A methionine lying on a beta strand, among glutamates and arginines, gave an oily patch to an otherwise largely polar site. The site belonged to a CYTH domain-containing protein from Eubacteriales, and the binder designed against it was a nanobody.

Target sequence: MIEVEIKLPIPEADNFKAKLLNLGFRESGYLQEHDTYFDNPEGSIRANGQALRVRVTKDPGTGKSSTQINFKGEKLDRQTAARQELETGVEDGAVCREILRAIGYVPVTPEVRKDRRMLCMDQVTACLDRVDGLGDFLELEILVEREEERDAAVGRIEDILGHLGYRLSDTTHTSYLSMLQKKYSGV

Starting nanobody: EVQLVESGGGLVKPGGSLRLSCAASGFTSSNYAMAWFRQAPGKEREFVSAISGSGSTDYADSVKGRFTISRDNAKNSLYLQMNSLRAEDTAVYYCAAALRRNLLYIRPAPPVWGQGTLVTVSS

The predicted pose of the binder on its target:
Amino acid sequence: MIEVEIKLPIPEADNFKAKLLNLGFRESGYLQEHDTYFDNPEGSIRANGQALRVRVTKDPGTGKSSTQINFKGEKLDRQTAARQELETGVEDGAVCREILRAIGYVPVTPEVRKDRRMLCMDQVTACLDRVDGLGDFLELEILVEREEERDAAVGRIEDILGHLGYRLSDTTHTSYLSMLQKKYSGV
Amino acid sequence: EVQLVESGGGLVKPGGSLRLSCAASGFTSSNYAMAWFRQAPGKEREFVSAISGSGSTDYADSVKGRFTISRDNAKNSLYLQMNSLRAEDTAVYYCAAALRRNLLYIRPAPPVWGQGTLVTVSS
């Protein structure tokens, strides 16, 4: 699967929700996500433009939670964060972390915590994220199975951004992890 | 184009059984969490059952032990086996897909829906 996504800083998530509803999005969920990223001591995952994480996802409405391991491949497109995404659930997150450590992969600091409100329109997912330590963001994403579907997905994301008053050039390619790392290392 | 088409609805007596099918097209359904929802007349659409991309299942309390969700990856299809049917199971049943593997993306409403198939449980 290929994830085609953009990330856009926004001033306030609640006002932006109304804009998405007016475009034809409908609410599809609200989740809390806690991400721990992993790399080896040489930083090879990050250096290759990849990501490896263990995500704990909680539905605060039902109290149910699950743990996933995620891999994101290098970016395929400079205008969007189009990249291969591999994901599966894990029964025991503690054992999953032990497996990663046993093969030389350790947690990267800081962890990323967010509240995520999701809305959907057709195959487009809009995520309104409140990210601890960073503020509010919009993600638009489309998952496609084949590379030839990528350009159409980018075009659809561009069209939605246009209706919101934005362009691809307003978006960022920087991950929440990288933003937090820059914030904590800056003077 | 992603599409879901339900079939297998009909009239059945209380205590009877029925098997619903959902044919998926335009995507590889085994990559995603899929679900059954239902809507009785005058009621809100409610969750029935879901299956993750990895095969983990979830059921509403009202159907546990009576309904079984399954999938056939070779046929790109989702199934709901409904046993010990009751009058309160009467509803339009909808197939749905989350476009994600994780079951937490099913509720309250996934992005992809079928047109529905009517199940009537009546004497």

Every structure here was predicted, and every change in binding was computed rather than measured. Residues are numbered sequentially along each chain, not by an antibody scheme.

At the start, the nanobody relied mainly on CDR3. Its Y105 lay against that methionine, target M118, its L104 rested on target L31, T57 and S65, and its R100 paired with target E141. From CDR2, D58 formed a salt bridge with target K64. Each step made substitutions in the baseline, meaning the best nanobody so far.

Step 1 scored N102D, P108Y and P111D, all in CDR3, and the verdict was a predicted gain. P108 had rested on target S28 and G29. In a shifted pose, the tyrosine kept those contacts, reached target L31, D59 and M118, and made a hydrogen bond to D59 and a backbone hydrogen bond with S28. A glycine in a strand leaves room for a flat ring, which may explain the fit. Binder residue 102 now hydrogen-bonded to target T57 and S66 instead of S66 and Q68, while residue 111 moved from target C120 to L143. No single substitution could claim the credit, and all three entered the baseline.

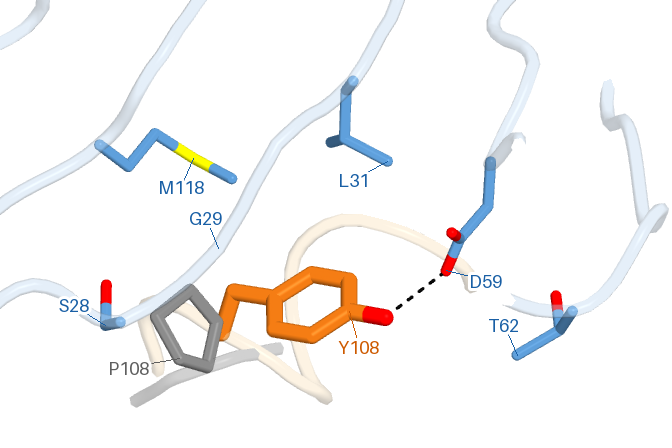
P108Y with the old binder laid onto the new pose, showing the old side chain in gray, the new in orange, and target S28, G29, L31, D59 and M118 in blue. In every panel, a dashed line is a polar contact in that particular model; a bond that most other predictions lack is treated as absent in the text.

Swapping in Y108P, A109P, P110G and D111P at step 2 left a far weaker predicted binder. The model could not place it reliably, so its contacts were unknown. Binder A109 had only grazed target M118 and P110 had no lasting contact, making the lost tyrosine ring a likelier cause, though rearranging prolines could also have reshaped the loop.

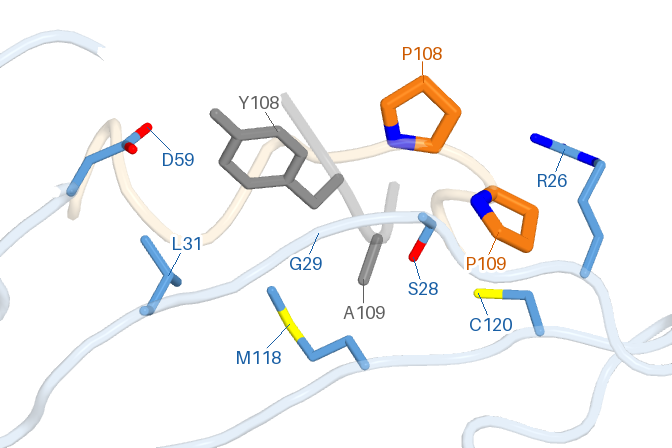
Y108P and A109P laid onto the earlier pose, near target S28, G29, D59 and M118.

Step 3 checked L99I, R100K, Y105F and Y108N in silico, and they looked like a large downgrade, with no dependable pose. Even conservative substitutions can remove specific chemistry: phenylalanine lacks the hydroxyl of Y105, a residue that had hydrogen-bonded to target E33 and R116. Asparagine at binder position 108 was also probably too small to span the surface the ring had covered.

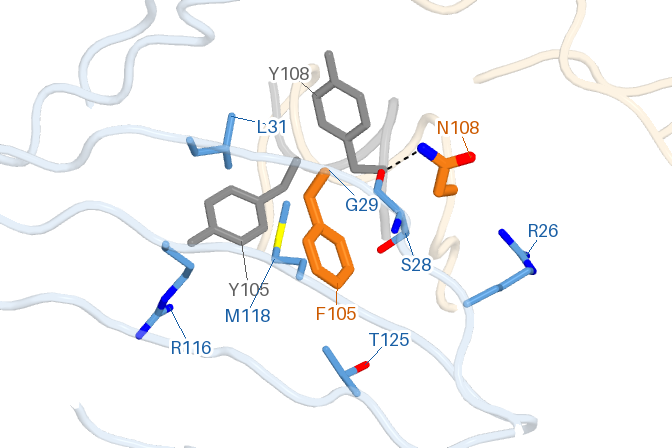
Y108N and Y105F with target S28, G29, L31, R116 and M118.

Step 4, with R100K, L104V and Y105R, was best thought of as a large downgrade to predicted binding. No convincing complex emerged, although binder Y108 remained. L104 had lain along target T57, K58, K64, S65 and S66, where valine would have less reach. Arginine at binder position 105 may also have brought a positive charge too near target R116.

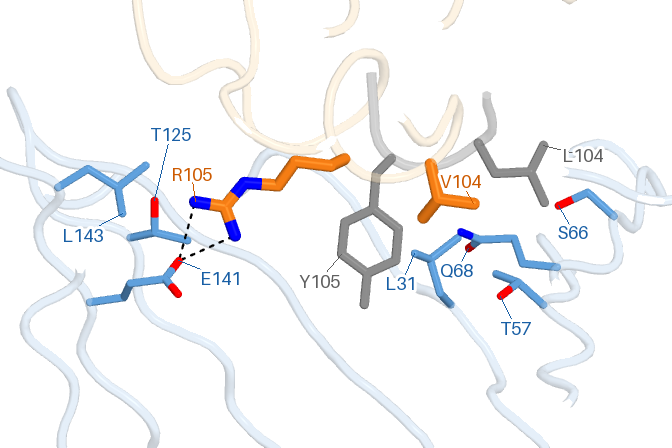
L104V and Y105R with target L31, T57, S66 and E141.

When L99R, D102N and Y108P were applied in step 5, modelled binding weakened sharply and the pose became uncertain. Binder L99 had touched target M1, a nonpolar pairing less suited to arginine. The other substitutions restored starting residues, removing the charge near target T57 and S66 and the ring over G29.

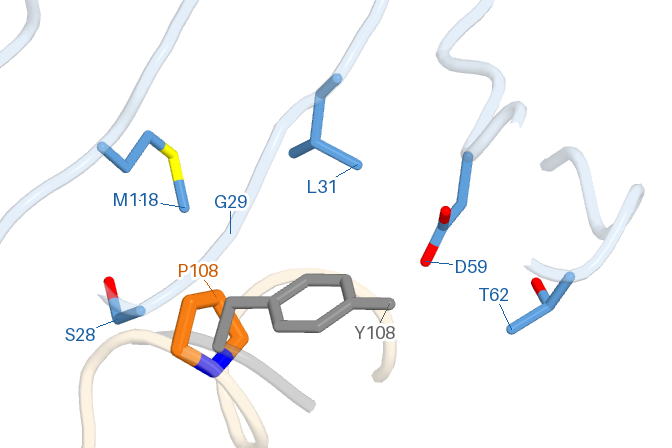
Y108P with target S28, G29, L31, D59 and M118.

Incorporating D58G, D102E and L104I in step 6 greatly reduced predicted affinity. Glycine could not keep the CDR2 salt bridge to target K64. Glutamate lengthened a side chain that had already reached target T57 and S66, and isoleucine moved a branch closer to the backbone beside those same residues. Without a trustworthy structure, these remained only possible causes.

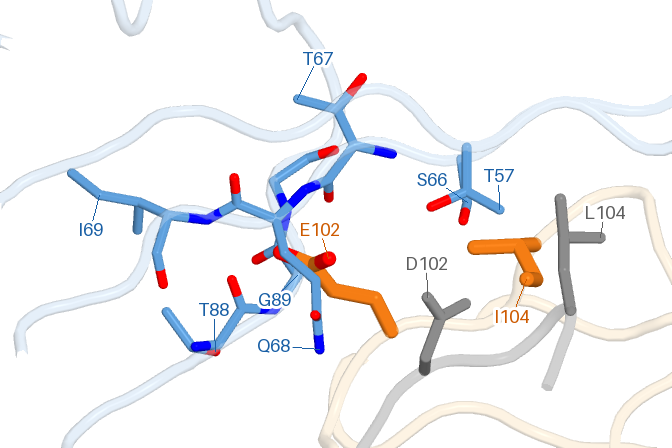
L104I and D102E laid onto the earlier pose, near target T57, S66 and Q68.

Step 7 scored D102N, Y105P and Y108P, and the verdict was a heavy predicted loss, with no settled pose. Both binder tyrosines had covered target L31 and M118. Proline offers neither an aromatic face nor a backbone NH, so these substitutions plausibly uncovered that patch while constraining the loop.

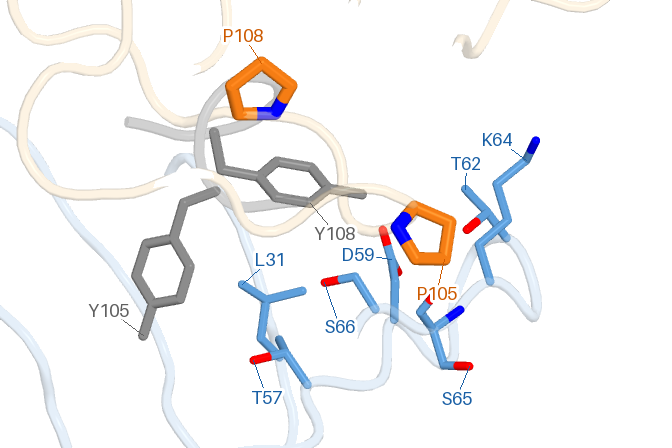
Y105P and Y108P laid onto the earlier pose, near target L31, T57 and D59.

Swapping in A33L, L99R, Y108G and A109P at step 8 left a much poorer binder in the model, one it could not dock with confidence. Binder A33, in CDR1, had made no consistent contact, and A109 very little. Glycine at position 108 removed the whole side chain that had bridged target L31, D59 and M118, the most obvious loss among several changes.

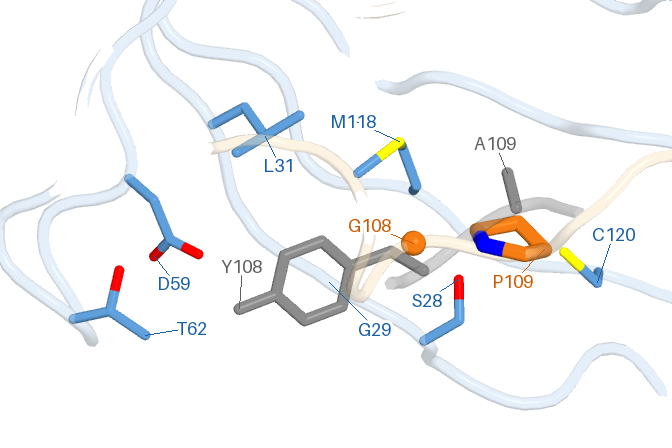
Y108G and A109P laid onto the earlier pose, near target G29, L31, D59 and M118.

Checked computationally in step 9, L99G, Y105D and Y108L looked like a steep downgrade and gave no reliable complex. Leucine kept binder position 108 hydrophobic, but its side chain could not hydrogen-bond to target D59. Glycine gave up the side chain that had met target M1, and aspartate offered little surface to target L31 and M118.

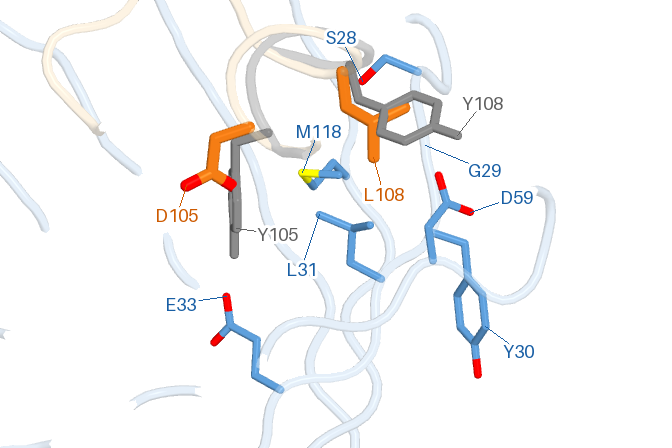
Y108L and Y105D laid onto the earlier pose, near target L31, E33, D59 and M118.

Step 10, D102P alone, could be read as a downgrade to predicted binding. The proline still leaned on target Q68, but the hydrogen bonds to T57 and S66 disappeared. Elsewhere, binder N31 gained a hydrogen bond to the backbone of target E87, and binder R100 gained salt bridges to target E3 and E85. These did not compensate, suggesting that the aspartate's hydrogen bonds, or the backbone shape it allowed, mattered more. The baseline kept D102.

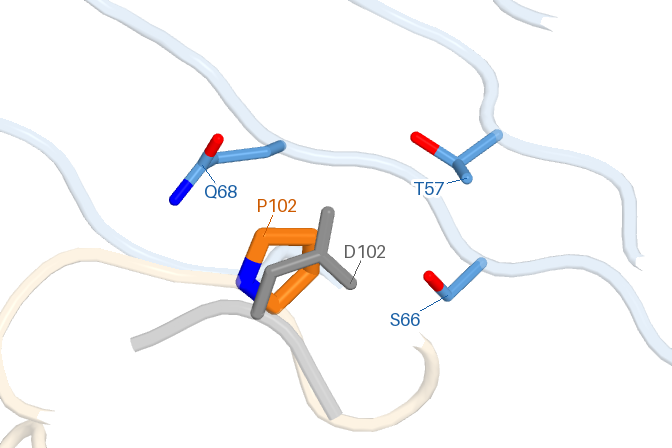
D102P with target T57, S66 and Q68.

When R100S, R101Y, D102G and D111L were applied in step 11, the computed hold on the target weakened greatly, leaving no clear pose. Binder R101 had lain against target E87 and hydrogen-bonded to its backbone, while D102 had bonded to target T57 and S66. Stripping so many charged side chains from CDR3 probably suited this polar surface badly.

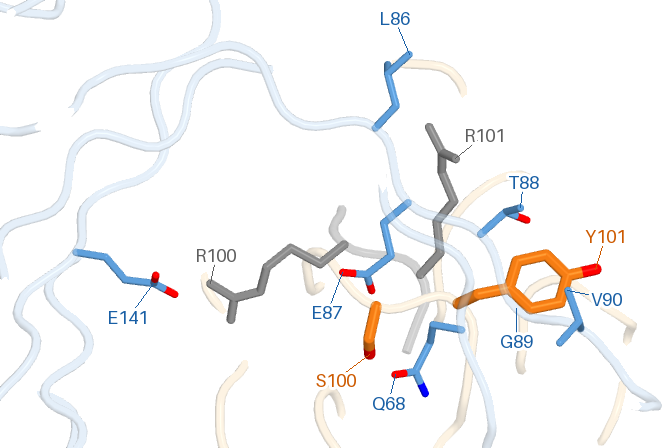
R101Y and R100S with target Q68, E87, T88 and E141.

Incorporating P110Q in step 12 boosted predicted affinity, and it joined the baseline. Neither proline nor glutamine made lasting contact with the target from this CDR3 position, so the contacts did not explain the gain. Releasing proline's backbone constraint may have helped the loop settle between binder Y108 and D111.

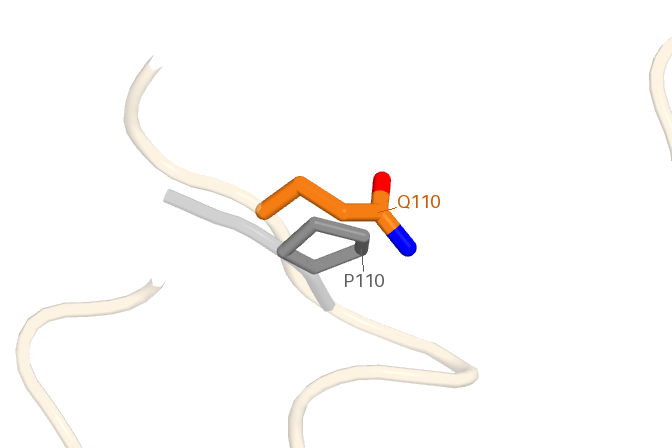
P110Q, with no target residue near enough to be drawn.

Step 13 scored Y32W, Y105D and D111I, and the verdict was a large computed loss, with the binder's placement in doubt. Aspartate again replaced a ring that had covered target L31 and M118, and may have been too short to reach R116. The bulkier CDR1 residue beside target M1, or the isoleucine beside target L143, could also have been responsible.

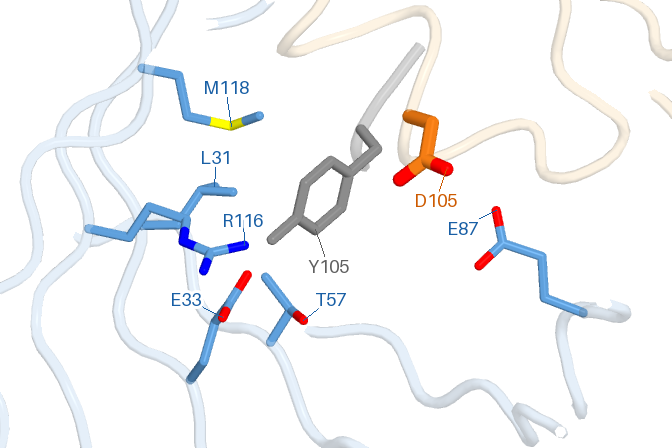
Y105D with target L31, E33, R116 and M118.

Swapping in D102N, Y105P, Y108P and D111P at step 14 left a nanobody expected to bind far more weakly, with no credible pose. This undid step 1 and also removed binder Y105. As in step 7, prolines probably could not replace the tyrosines' packing or their hydrogen bonds to target E33, R116 and D59.

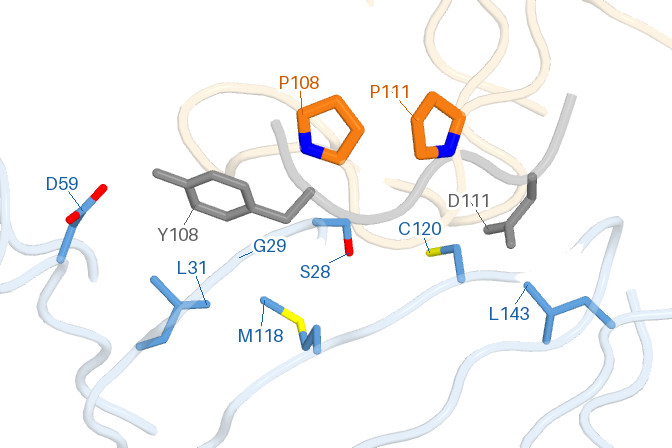
Y108P and D111P with target G29, D59, M118, C120 and L143.

Step 15 checked D102N, I106V, Y108P and D111P in silico, and they looked like a severe downgrade. Binder Y105 stayed this time, yet the model still found no firm placement. Binder I106 had no regular partner on the target, so suspicion fell mainly on the reversal of step 1.

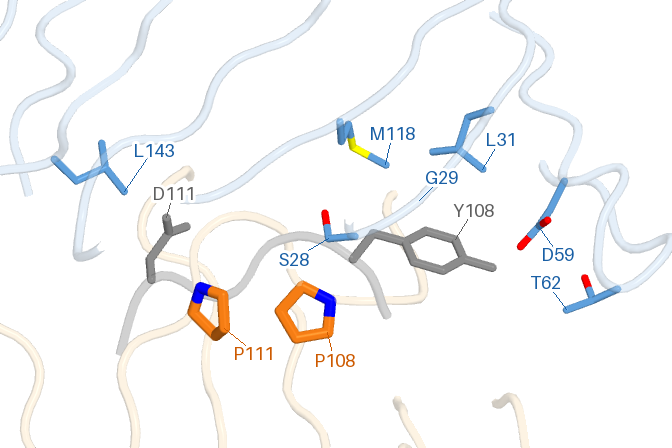
Y108P and D111P laid onto the earlier pose, near target G29, D59, M118 and L143.

Step 16, with G53T, A98S, Y105E and I106V, amounted to an upgrade in predicted binding. Binder Y105 had hydrogen-bonded to target E33 and R116. The glutamate formed salt bridges with target R55 and R116 and still lay against L31 and M118, although it sat near the like charge of E33. Its extra methylene may have provided reach that aspartate lacked, but neither acid was tested alone.

In CDR2, T53 made a hydrogen bond to target E87 where glycine had made no stable contact, while S98 and V106 in CDR3 had no steady partners. Binder V2 and F27 gained contact with target M1, and binder S54 with target T88. Binder D58 stopped packing against target K64, binder R101 lost a backbone hydrogen bond with target E87, and binder R100 no longer sat near the like charge of target R55. All four substitutions entered the baseline, and the credit belonged to the set.

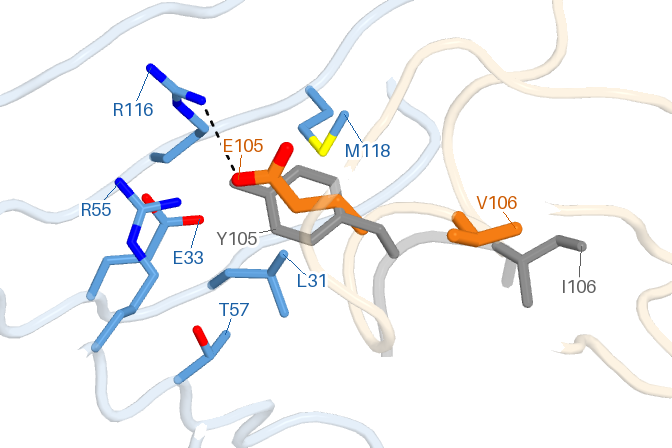
Y105E and I106V with target L31, E33, R55, R116 and M118.

When Y108P was applied alone in step 17, predicted binding weakened drastically and the model lost confidence in the pose. This isolated a substitution previously seen only in combinations. The tyrosine had spread across target S28, G29, L31, D59 and M118, with hydrogen bonds through both its backbone and its side chain. Although the starting nanobody had carried proline here, the baseline appeared to depend on what tyrosine supplied, and Y108 stayed.

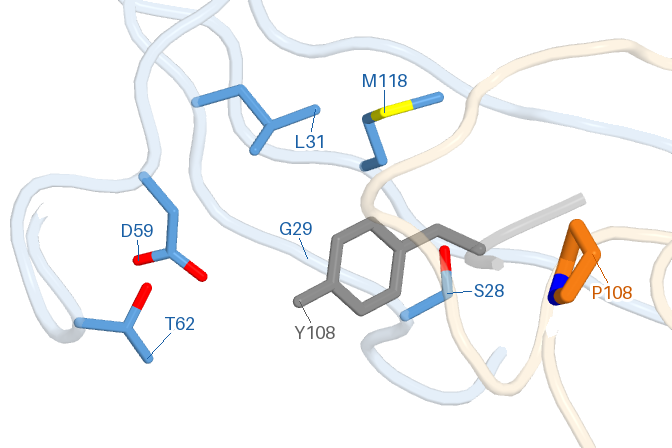
Y108P with target S28, G29, L31, D59, T62 and M118.

The best design overall came from step 16. It carried G53T, A98S, N102D, Y105E, I106V, P108Y, P110Q and P111D, had a confidently modelled interface, and was predicted to bind far better than the starting nanobody.

Final nanobody: EVQLVESGGGLVKPGGSLRLSCAASGFTSSNYAMAWFRQAPGKEREFVSAISTSGSTDYADSVKGRFTISRDNAKNSLYLQMNSLRAEDTAVYYCAASLRRDLLEVRYAQDVWGQGTLVTVSS

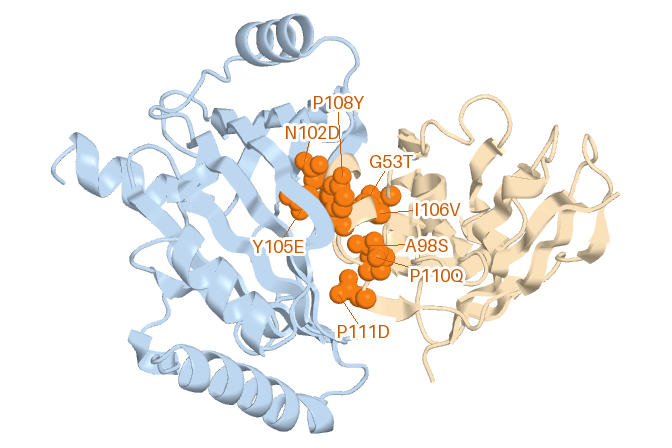
The whole final complex, with the target in pale blue, the binder in pale orange, and side chains that differ from the start as orange spheres.

Against this target, the predictions favored a CDR3 that combined packing with well-placed polar groups. The clearest evidence supported tyrosine at binder position 108, covering target G29, L31 and M118 and bonding to D59, and aspartate at binder position 102, which in the final complex engaged target T57 and R55. Glutamine was preferred to proline at binder position 110, despite making no steady contact.

With less direct support, the predictions favored a side chain at binder position 105 long enough to touch target L31 and M118 while offering a polar tip to R116, as tyrosine and glutamate both did. The best design also held L104 against target T57 and S66, with its arginines facing acids: R100 toward target E141, and R101 toward target E85 and E87. Around the edges, binder L99 and D111 met target L143, binder T53 and D58 engaged target E87 and K64 respectively, and binder F27 and Y32 lay against target M1.

The predictions most directly disfavored proline at binder positions 102 and 108. Every combination that removed Y108, altered L104, or placed aspartate, arginine, phenylalanine or proline at position 105 also fared badly, though accompanying substitutions may have shared the blame.